# Mutating a nanobody against a putative monooxygenase

Our target was a putative monooxygenase from Roseisalinus antarcticus: MEQPVEQRLVAKITAVPGKEAELGQMLTRLVTDTRSEEGCLRYDLYQDPDDAGTWIFVENWASYEIWQKHVNGPGFQAFKKAIVGIAATGPYKFDDFA

The nanobody we started from was this: QVQLVESGGGLVQAGGSLRLSCAASGSVSGFIRDGWYRQAPGKQRELVATIFSGYLTDYADSVKGRFTISRDNAKNTVYLQMNSLKPEDTAVYYCRHAGIEDGEFRAYWGQGTQVTVSS

Folding the sequences together gives this model.
């Protein structure tokens, strides 16, 4: 039986020009909903100080399996559909190294 | 307070190469976004390249295929490898370091390093 390993990752997402406020509002709601999920240890949103249309998530999840449940869950899937035409790129995910 | 030390600039002939370095002092968060900007005399400062946490890179069209941004997280240092240099690359190059500090995503400029490409 393999011990759970905390997943630490960063996501980057960028708005379609002119959709920055709308994306920001959707991302703020996603943060609120996601923080209530079991096994979500950190889900923080930061706006890029050099690009008002780009946001960064910093995420910690209790295990890879829990993170998979989040990304495959109805909340995140609905979010992915809702950002079509609003996000120009992303979310791109990559490991967060200390 | 983060302090940035740029190095590696100088005079080089067209077609040559230079490697710029920018070392950031202070504590390192788990997330860092670095970039290089440049400013030629009489022109606006322009973005050259960015790198997120050592992995996700982006480049200005004018430097794609010639410049490579990279990062050594252990040394908290970002690099710009500049190959196939052209006279139009002549500029002061500035590093731009951004990281999460006290719960905020904060950004800092370096003092700049001169790159001069002779024909």
């Amino acid at each position: 039986m393999e011990q759970p390993v905390e997943q630490r990752l960063v996501a980057k997402i960028t708005a379609v020009p002119g959709k920055e406020a709308e994306l920001g509002q959707m991302l703020t709601r996603l943060v609120t909903d996601t923080r209530s999920e079991e096994g979500c240890l950190r889900y923080d949103l930061y706006q890029d100080p050099d690009d008002a249309g780009t946001w960064i998530f910093v995420e910690n999840w209790a295990s890879y399996e829990i993170w998979q449940k989040h990304v495959n869950g109805p909340g995140f899937q609905a979010f992915k559909k809702a950002i079509v035409g609003i996000a120009a790129t992303g979310p791109y995910k990559f490991d967060d190294f200390a | 307070q983060v302090q940035l030390v740029e190095s590696g600039g100088g005079l080089v002939q067209a077609g040559g190469s230079l490697r710029l370095s920018c070392a950031a002092s202070g504590s390192v968060s788990g997330f860092i976004r670095d970039g290089w900007y440049r400013q030629a005399p009489g022109k606006q400062r322009e973005l050259v390249a960015t790198i997120f946490s050592g992995y996700l890179t982006d480049y200005a069209d004018s430097v794609k295929g010639r410049f490579t941004i990279s990062r050594d997280n252990a040394k908290n240092t970002v690099y710009l490898q500049m190959n196939s240099l052209k006279p139009e690359d002549t500029a002061v190059y500035y590093c731009r370091h951004a990281g999460i500090e006290d719960g905020e995503f904060r950004a800092y400029w370096g003092q700049g390093t001169q790159v001069t490409v002779s024909s």

Picture the site as a stretch of β-sheet bordered by loops. The target's strands presented hydrophobic and aromatic side chains, including Val10, Tyr46, Ile56, Val58 and Phe94, alongside charged Lys12 and Asp95. One loop supplied Phe97, and another the acidic run of Asp48, Pro49 and Asp50.

Every structure and binding effect you will meet here came from computation, with nothing measured in an experiment. In each round, a script mutated the best design so far, which I will call the parent sequence.

## Round 1: Gly30→Ile

We began in CDR1, where Gly30 only grazed the target's Phe97. Isoleucine here was predicted to improve binding, and the mutation was kept. Ile30 packed against that ring, probably supplying hydrophobic surface that glycine lacked.

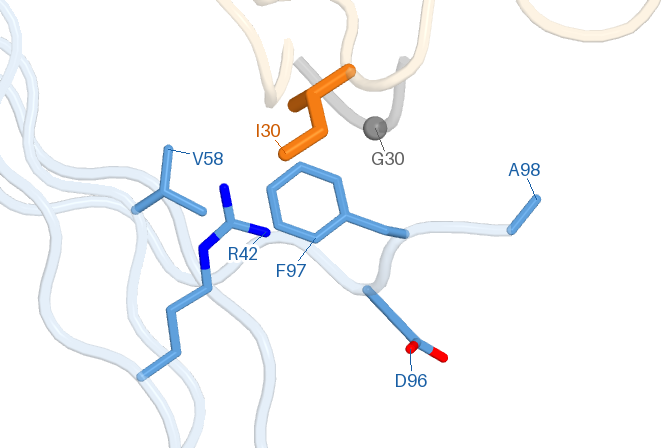
Gly30→Ile, with the old residue in gray, the new in orange, and target residues including Val58 and Phe97 in blue. These views use one predicted model apiece and draw its polar contacts as dashes; a bond that most other predictions lack is treated as absent in the text.

## Round 2: Ile30→Ser/Glu104→Met

Next, that isoleucine on the target's Phe97 became serine, while CDR3's Glu104, which brushed target Tyr46, became methionine. Computed binding went down, so the parent sequence stayed. Neither new residue held a lasting contact. Lost hydrophobic packing was the likely cause, though Met104 may have contributed.

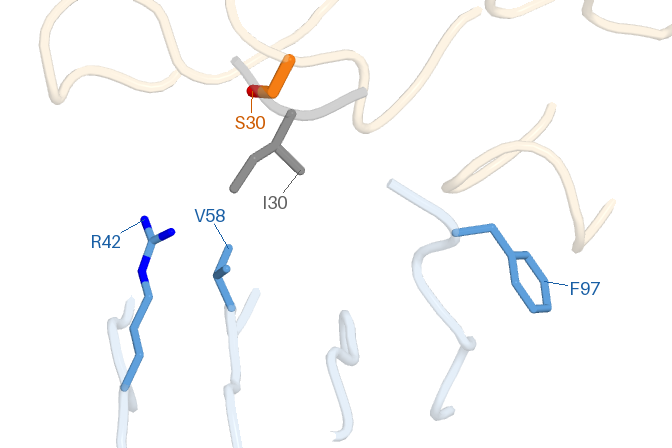
Ile30→Ser beside target Arg42, Val58 and Phe97.

## Round 3: Ser53→Glu

In CDR2, Ser53 lay lightly against the target's Val10 and Asp95. Glutamate was expected to reduce affinity sharply and was dropped. No reliable bound arrangement emerged, so I can only infer that a longer, negative side chain sat poorly beside an aspartate.

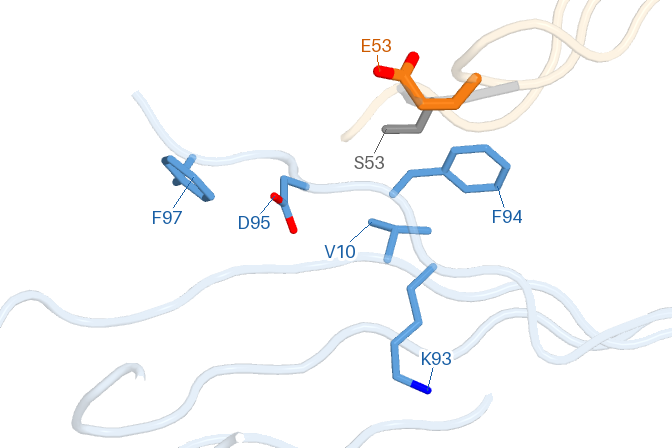
Ser53→Glu with target Val10, Phe94 and Asp95.

## Round 4: Ile100→Leu/Ala107→Val

Over in CDR3, Ile100 rested on the target's Tyr46, and Ala107 skimmed its Pro49 and Asp50. This pair of mutations was expected to hurt badly, and we left it behind. The nanobody could not be placed with confidence. Altered branching at 100 or added bulk at 107 might have spoiled the fit.

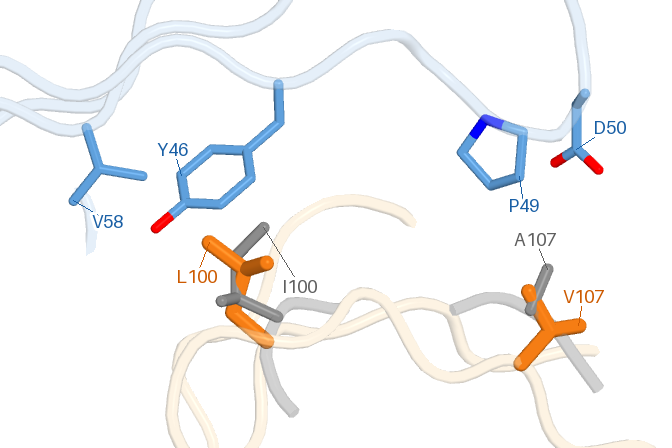
Ile100→Leu/Ala107→Val near target Tyr46, Pro49 and Asp50.

## Round 5: Phe52→Glu/Leu56→Arg

Back in CDR2, Phe52 lay against the target's Lys12 and Ile56, and the nanobody's Leu56 just reached the same lysine. Computed binding went up substantially, giving us a new parent sequence.

Glu52 formed a salt bridge with target Lys12, while Arg56 brushed target Tyr92 and Phe94. Their neighbors gained contacts too: Ser53 packed against the target's Asp95, and Gly54 made a backbone hydrogen bond to it, although CDR1's Ile32 lost its packing on target Val10. Giving the lysine a charged partner plausibly drove the gain, but neither mutation was tried alone.

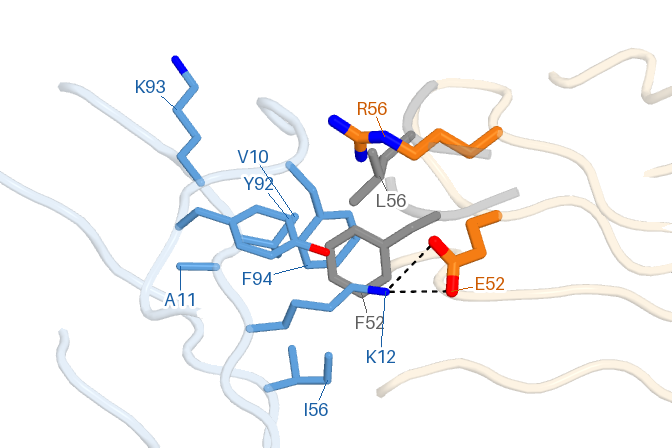
Phe52→Glu/Leu56→Arg with target Lys12, Ile56, Tyr92 and Phe94.

## Round 6: Arg96→Asn/Gly103→Met

Within CDR3, Arg96 made a salt bridge to the target's Asp50, and Gly103 had a glancing contact with its Tyr46. The double mutation was predicted to impair binding severely and was discarded. There was no trustworthy complex to inspect. Neutral asparagine could not have kept the salt bridge, though replacing a flexible glycine may also have mattered.

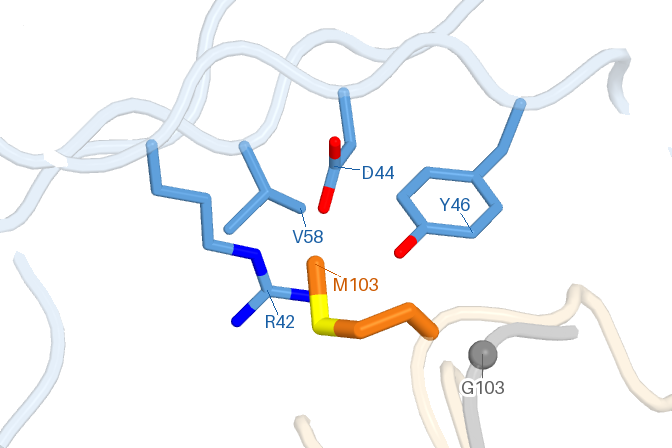
Gly103→Met, laid onto the earlier design's pose, near target Arg42, Asp44 and Tyr46.

## Round 7: Ile30→Phe/Arg33→Lys

By now Ile30 touched both Val58 and Phe97 of the target, while Arg33, also in CDR1, formed salt bridges with target Asp48 and Asp50. Together these mutations were expected to reduce affinity greatly, and the parent sequence stood.

Lys33 kept both bridges, and Phe30 traded target Val58 for Val10. Meanwhile, CDR2 lost Ser53's packing on target Phe94 and Gly54's hydrogen bond to target Asp95. Perhaps the changes in one loop unseated its neighbor.

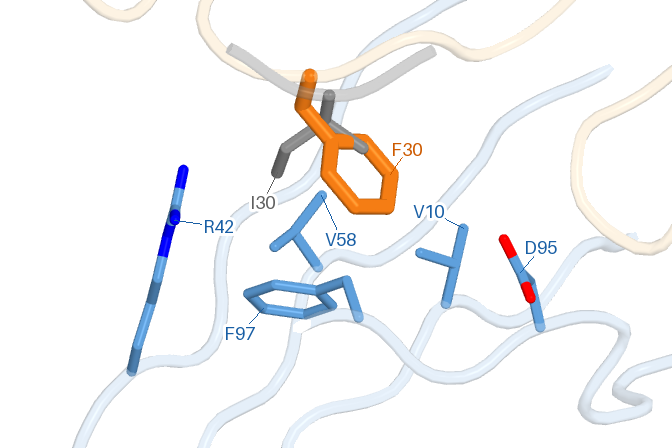
Ile30→Phe among target Val10, Val58 and Phe97.

## Round 8: Arg33→Leu/Gly103→Ser

Here Arg33, partner to the two target aspartates, became leucine, and Gly103, at the edge of target Tyr46, became serine. Computed binding fell steeply, so neither was retained.

Leu33 made no salt bridges, and Ser103 only skimmed the target's Arg42 and Tyr46. Arg96 picked up a bridge to target Asp48, among other gains, but the nanobody's Ile30, Ile32 and Ser53 each lost an interaction. Removing a positive charge from beside the acidic loop was probably part of the cost.

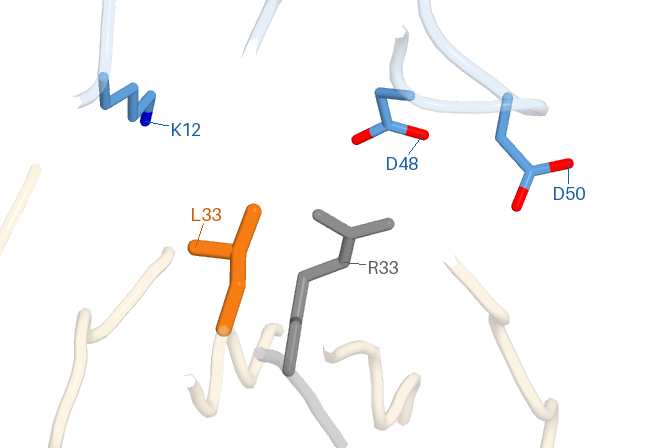
Arg33→Leu facing target Lys12, Asp48 and Asp50.

## Round 9: Phe105→Tyr

CDR3's Phe105 lay across the target from Tyr46 through Pro49 and also reached its Ile56. Adding a hydroxyl was expected to hurt, and phenylalanine stayed. Tyr105 touched the very same residues, so the contacts did not explain the result. One possibility was the cost of partly burying a polar group.

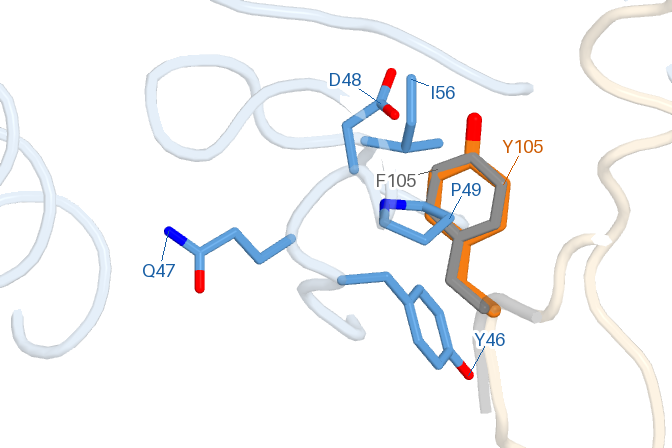
Phe105→Tyr against target Tyr46, Pro49 and Ile56.

## Round 10: Arg56→Tyr/Ile100→Gln

The nanobody's Arg56 was in light contact with target Tyr92 and Phe94, and its Ile100 sat on target Tyr46. Changing both was predicted to impair binding heavily, and the parent sequence held. The modelled placement was too uncertain to read. A polar glutamine may have suited the target's aromatic ring less well, but I cannot separate that from the change at 56.

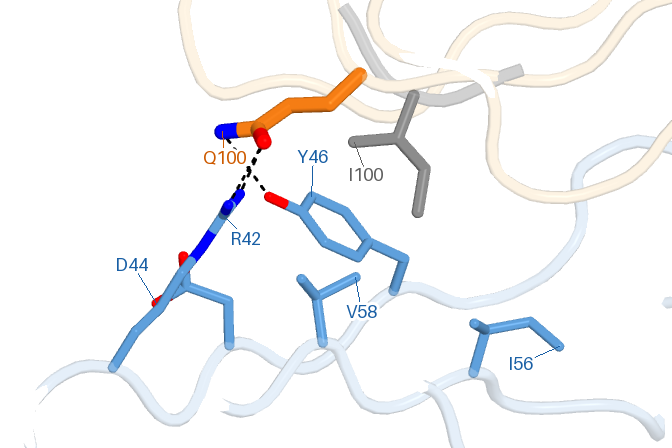
Ile100→Gln near target Tyr46, Ile56 and Val58.

## Round 11: Tyr55→Gly/Ala98→Leu

Now consider Tyr55 in CDR2 and Ala98 in CDR3, neither of which had a stable target contact at this stage. Mutating them was expected to enhance affinity, and both changes entered the parent sequence.

Leu98 reached the target's Pro49, while Gly55 still had no steady partner. Arg56 gained a hydrogen bond to target Tyr92, although it and Arg33 now sat near the like charge of target Lys12. The benefit could have come from leucine's packing, from a more flexible CDR2, or from both.

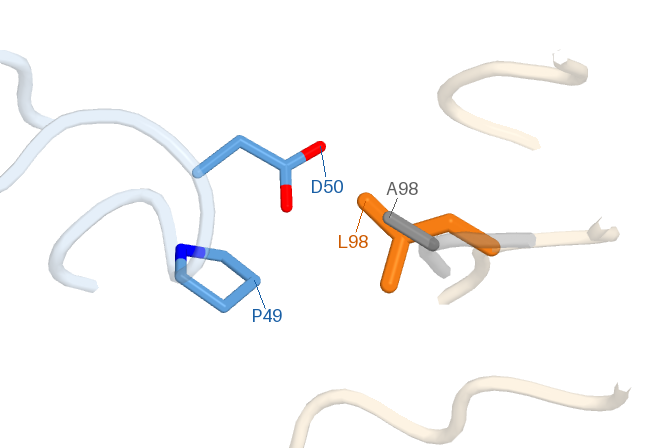
Ala98→Leu beside target Pro49 and Asp50.

## Round 12: Ile30→Phe/Gly103→Val

Ile30 still rested on the target's Val58 and Phe97, and Gly103 still grazed its Tyr46. With phenylalanine and valine in their places, computed binding went down a long way, and the pair was set aside.

Phe30 touched target Asp96 and Phe97 but left Val58. Val103 made a backbone hydrogen bond to target Arg42, while Arg56 lost its bond to target Tyr92. Both Phe30 variants had now given up the same valine contact, suggesting that the ring fitted poorly, though each carried a second mutation.

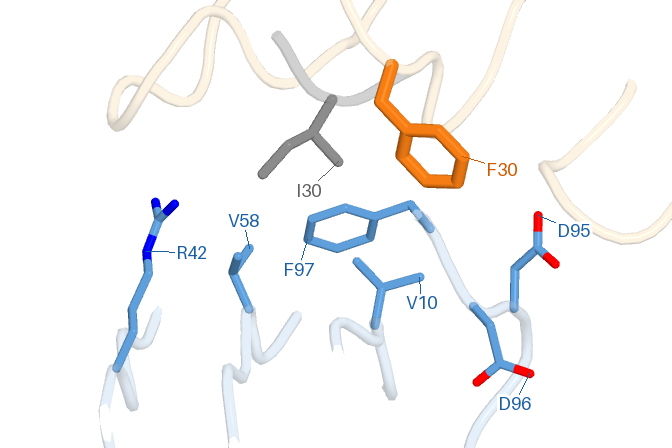
Ile30→Phe with target Val58, Asp96 and Phe97.

## Round 13: Ile30→Leu/Gly54→Val

This round changed Ile30, on target Val58 and Phe97, along with Gly54, whose backbone bonded to target Asp95. The combination was expected to hurt considerably and was not carried forward.

Leu30 kept both partners and added target Val10. Val54 packed against target Phe94 in place of the hydrogen bond, and Ile32 came off target Ile56. Valine may have disfavored a backbone shape that glycine allowed, or leucine may have nudged CDR1.

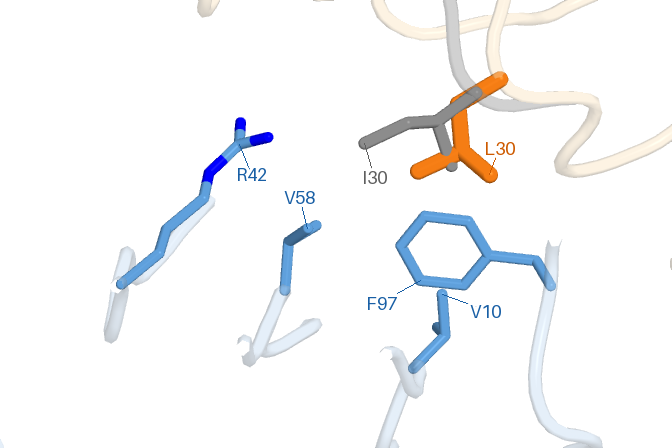
Ile30→Leu among target Val10, Val58 and Phe97.

## Round 14: Arg33→Pro/Arg56→Gly

Both nanobody arginines sat near the target's positive Lys12, with Arg33 bridging target Asp48 and Asp50 and Arg56 bonding to target Tyr92. Removing them was expected to reduce affinity drastically, so both stayed. No dependable binding geometry was found. Their polar bonds may have outweighed any repulsion, and proline could also have distorted CDR1.

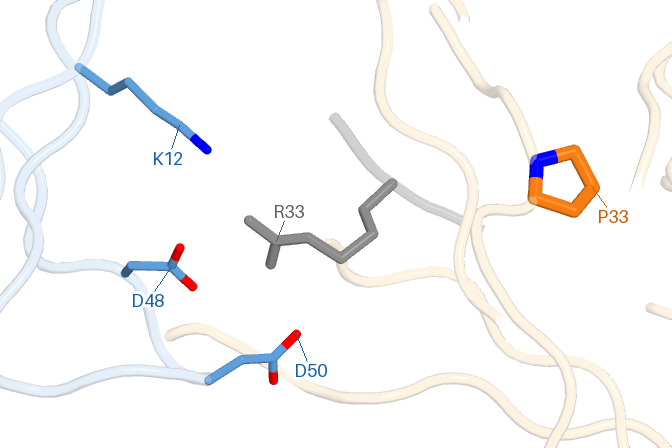
Arg33→Pro, laid onto the earlier design's pose, with target Lys12, Asp48 and Asp50.

## Round 15: Phe105→Tyr

This mutation came up again in the newer parent sequence, where Phe105 covered target Tyr46, Asp48, Pro49 and Ile56. It was predicted to impair binding, this time strongly, and was rejected. Tyr105 no longer packed against target Ile56, and the nanobody's Arg56 lost its hydrogen bond to target Tyr92. Both attempts suggested that this patch accommodated a hydroxyl poorly.

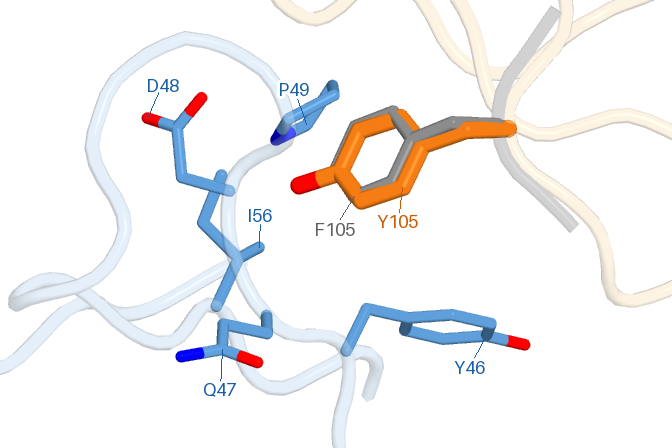
Phe105→Tyr with target Tyr46, Asp48, Pro49 and Ile56.

## Round 16: Ile30→Met

Here Ile30, lying against target Val58 and Phe97, was changed on its own. Computed binding dropped sharply, and isoleucine remained. Met30 reached the same two residues, but neighboring Ile32 lost target Ile56, as it had in the Leu30 variant. I would infer that isoleucine's compact, β-branched shape helped position the loop.

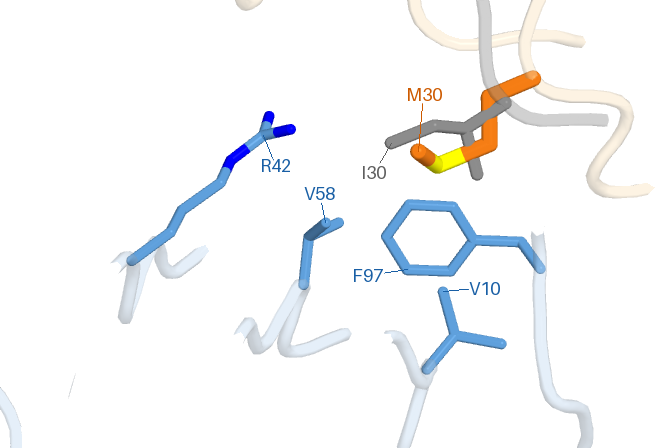
Ile30→Met beside target Val10, Val58 and Phe97.

## What this target wanted

The best design carried Gly30→Ile/Phe52→Glu/Tyr55→Gly/Leu56→Arg/Ala98→Leu. It was predicted to bind far better than the starting nanobody, with a confidently modelled interface.

Its sequence was this: QVQLVESGGGLVQAGGSLRLSCAASGSVSIFIRDGWYRQAPGKQRELVATIESGGRTDYADSVKGRFTISRDNAKNTVYLQMNSLKPEDTAVYYCRHLGIEDGEFRAYWGQGTQVTVSS

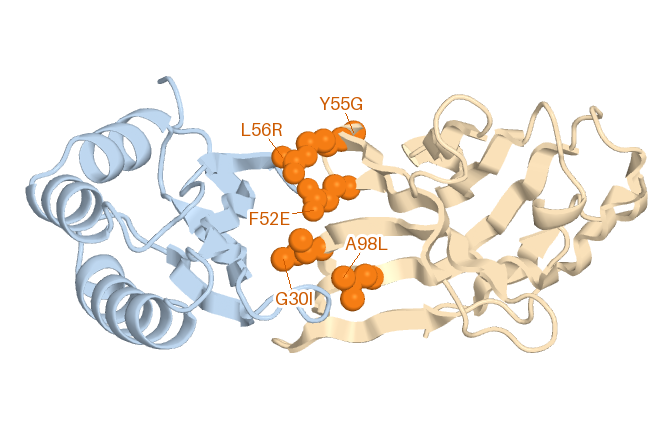
The whole final complex, with the target in pale blue, the nanobody in pale orange, and side chains that differ from the start as orange spheres.

So what should you take away? The predictions favored hydrophobic side chains of particular shapes: isoleucine at 30 on target Val58 and Phe97, and phenylalanine at 105 across target Tyr46, Pro49 and Ile56. The nanobody's Ile32, Leu98 and Ile100 added packing on the target's Ile56, Pro49 and Tyr46, respectively.

They also favored complementary charges, with arginines at 33 and 96 facing the target's acidic loop and glutamate at 52 facing its Lys12. Small Ser53 and Gly54 bonded to target Asp95, and Arg56 to target Tyr92. Many of these preferences rested on paired mutations, so individual credit remained uncertain.

The clearest things to avoid, each predicted to hurt on its own, were glutamate at 53, tyrosine at 105 and methionine at 30. Every pair that replaced Arg33, Gly54, Arg96, Ile100 or Gly103 also fared poorly. On this surface, the predictions favored matching shape as well as chemistry, and even conservative substitutions could be costly.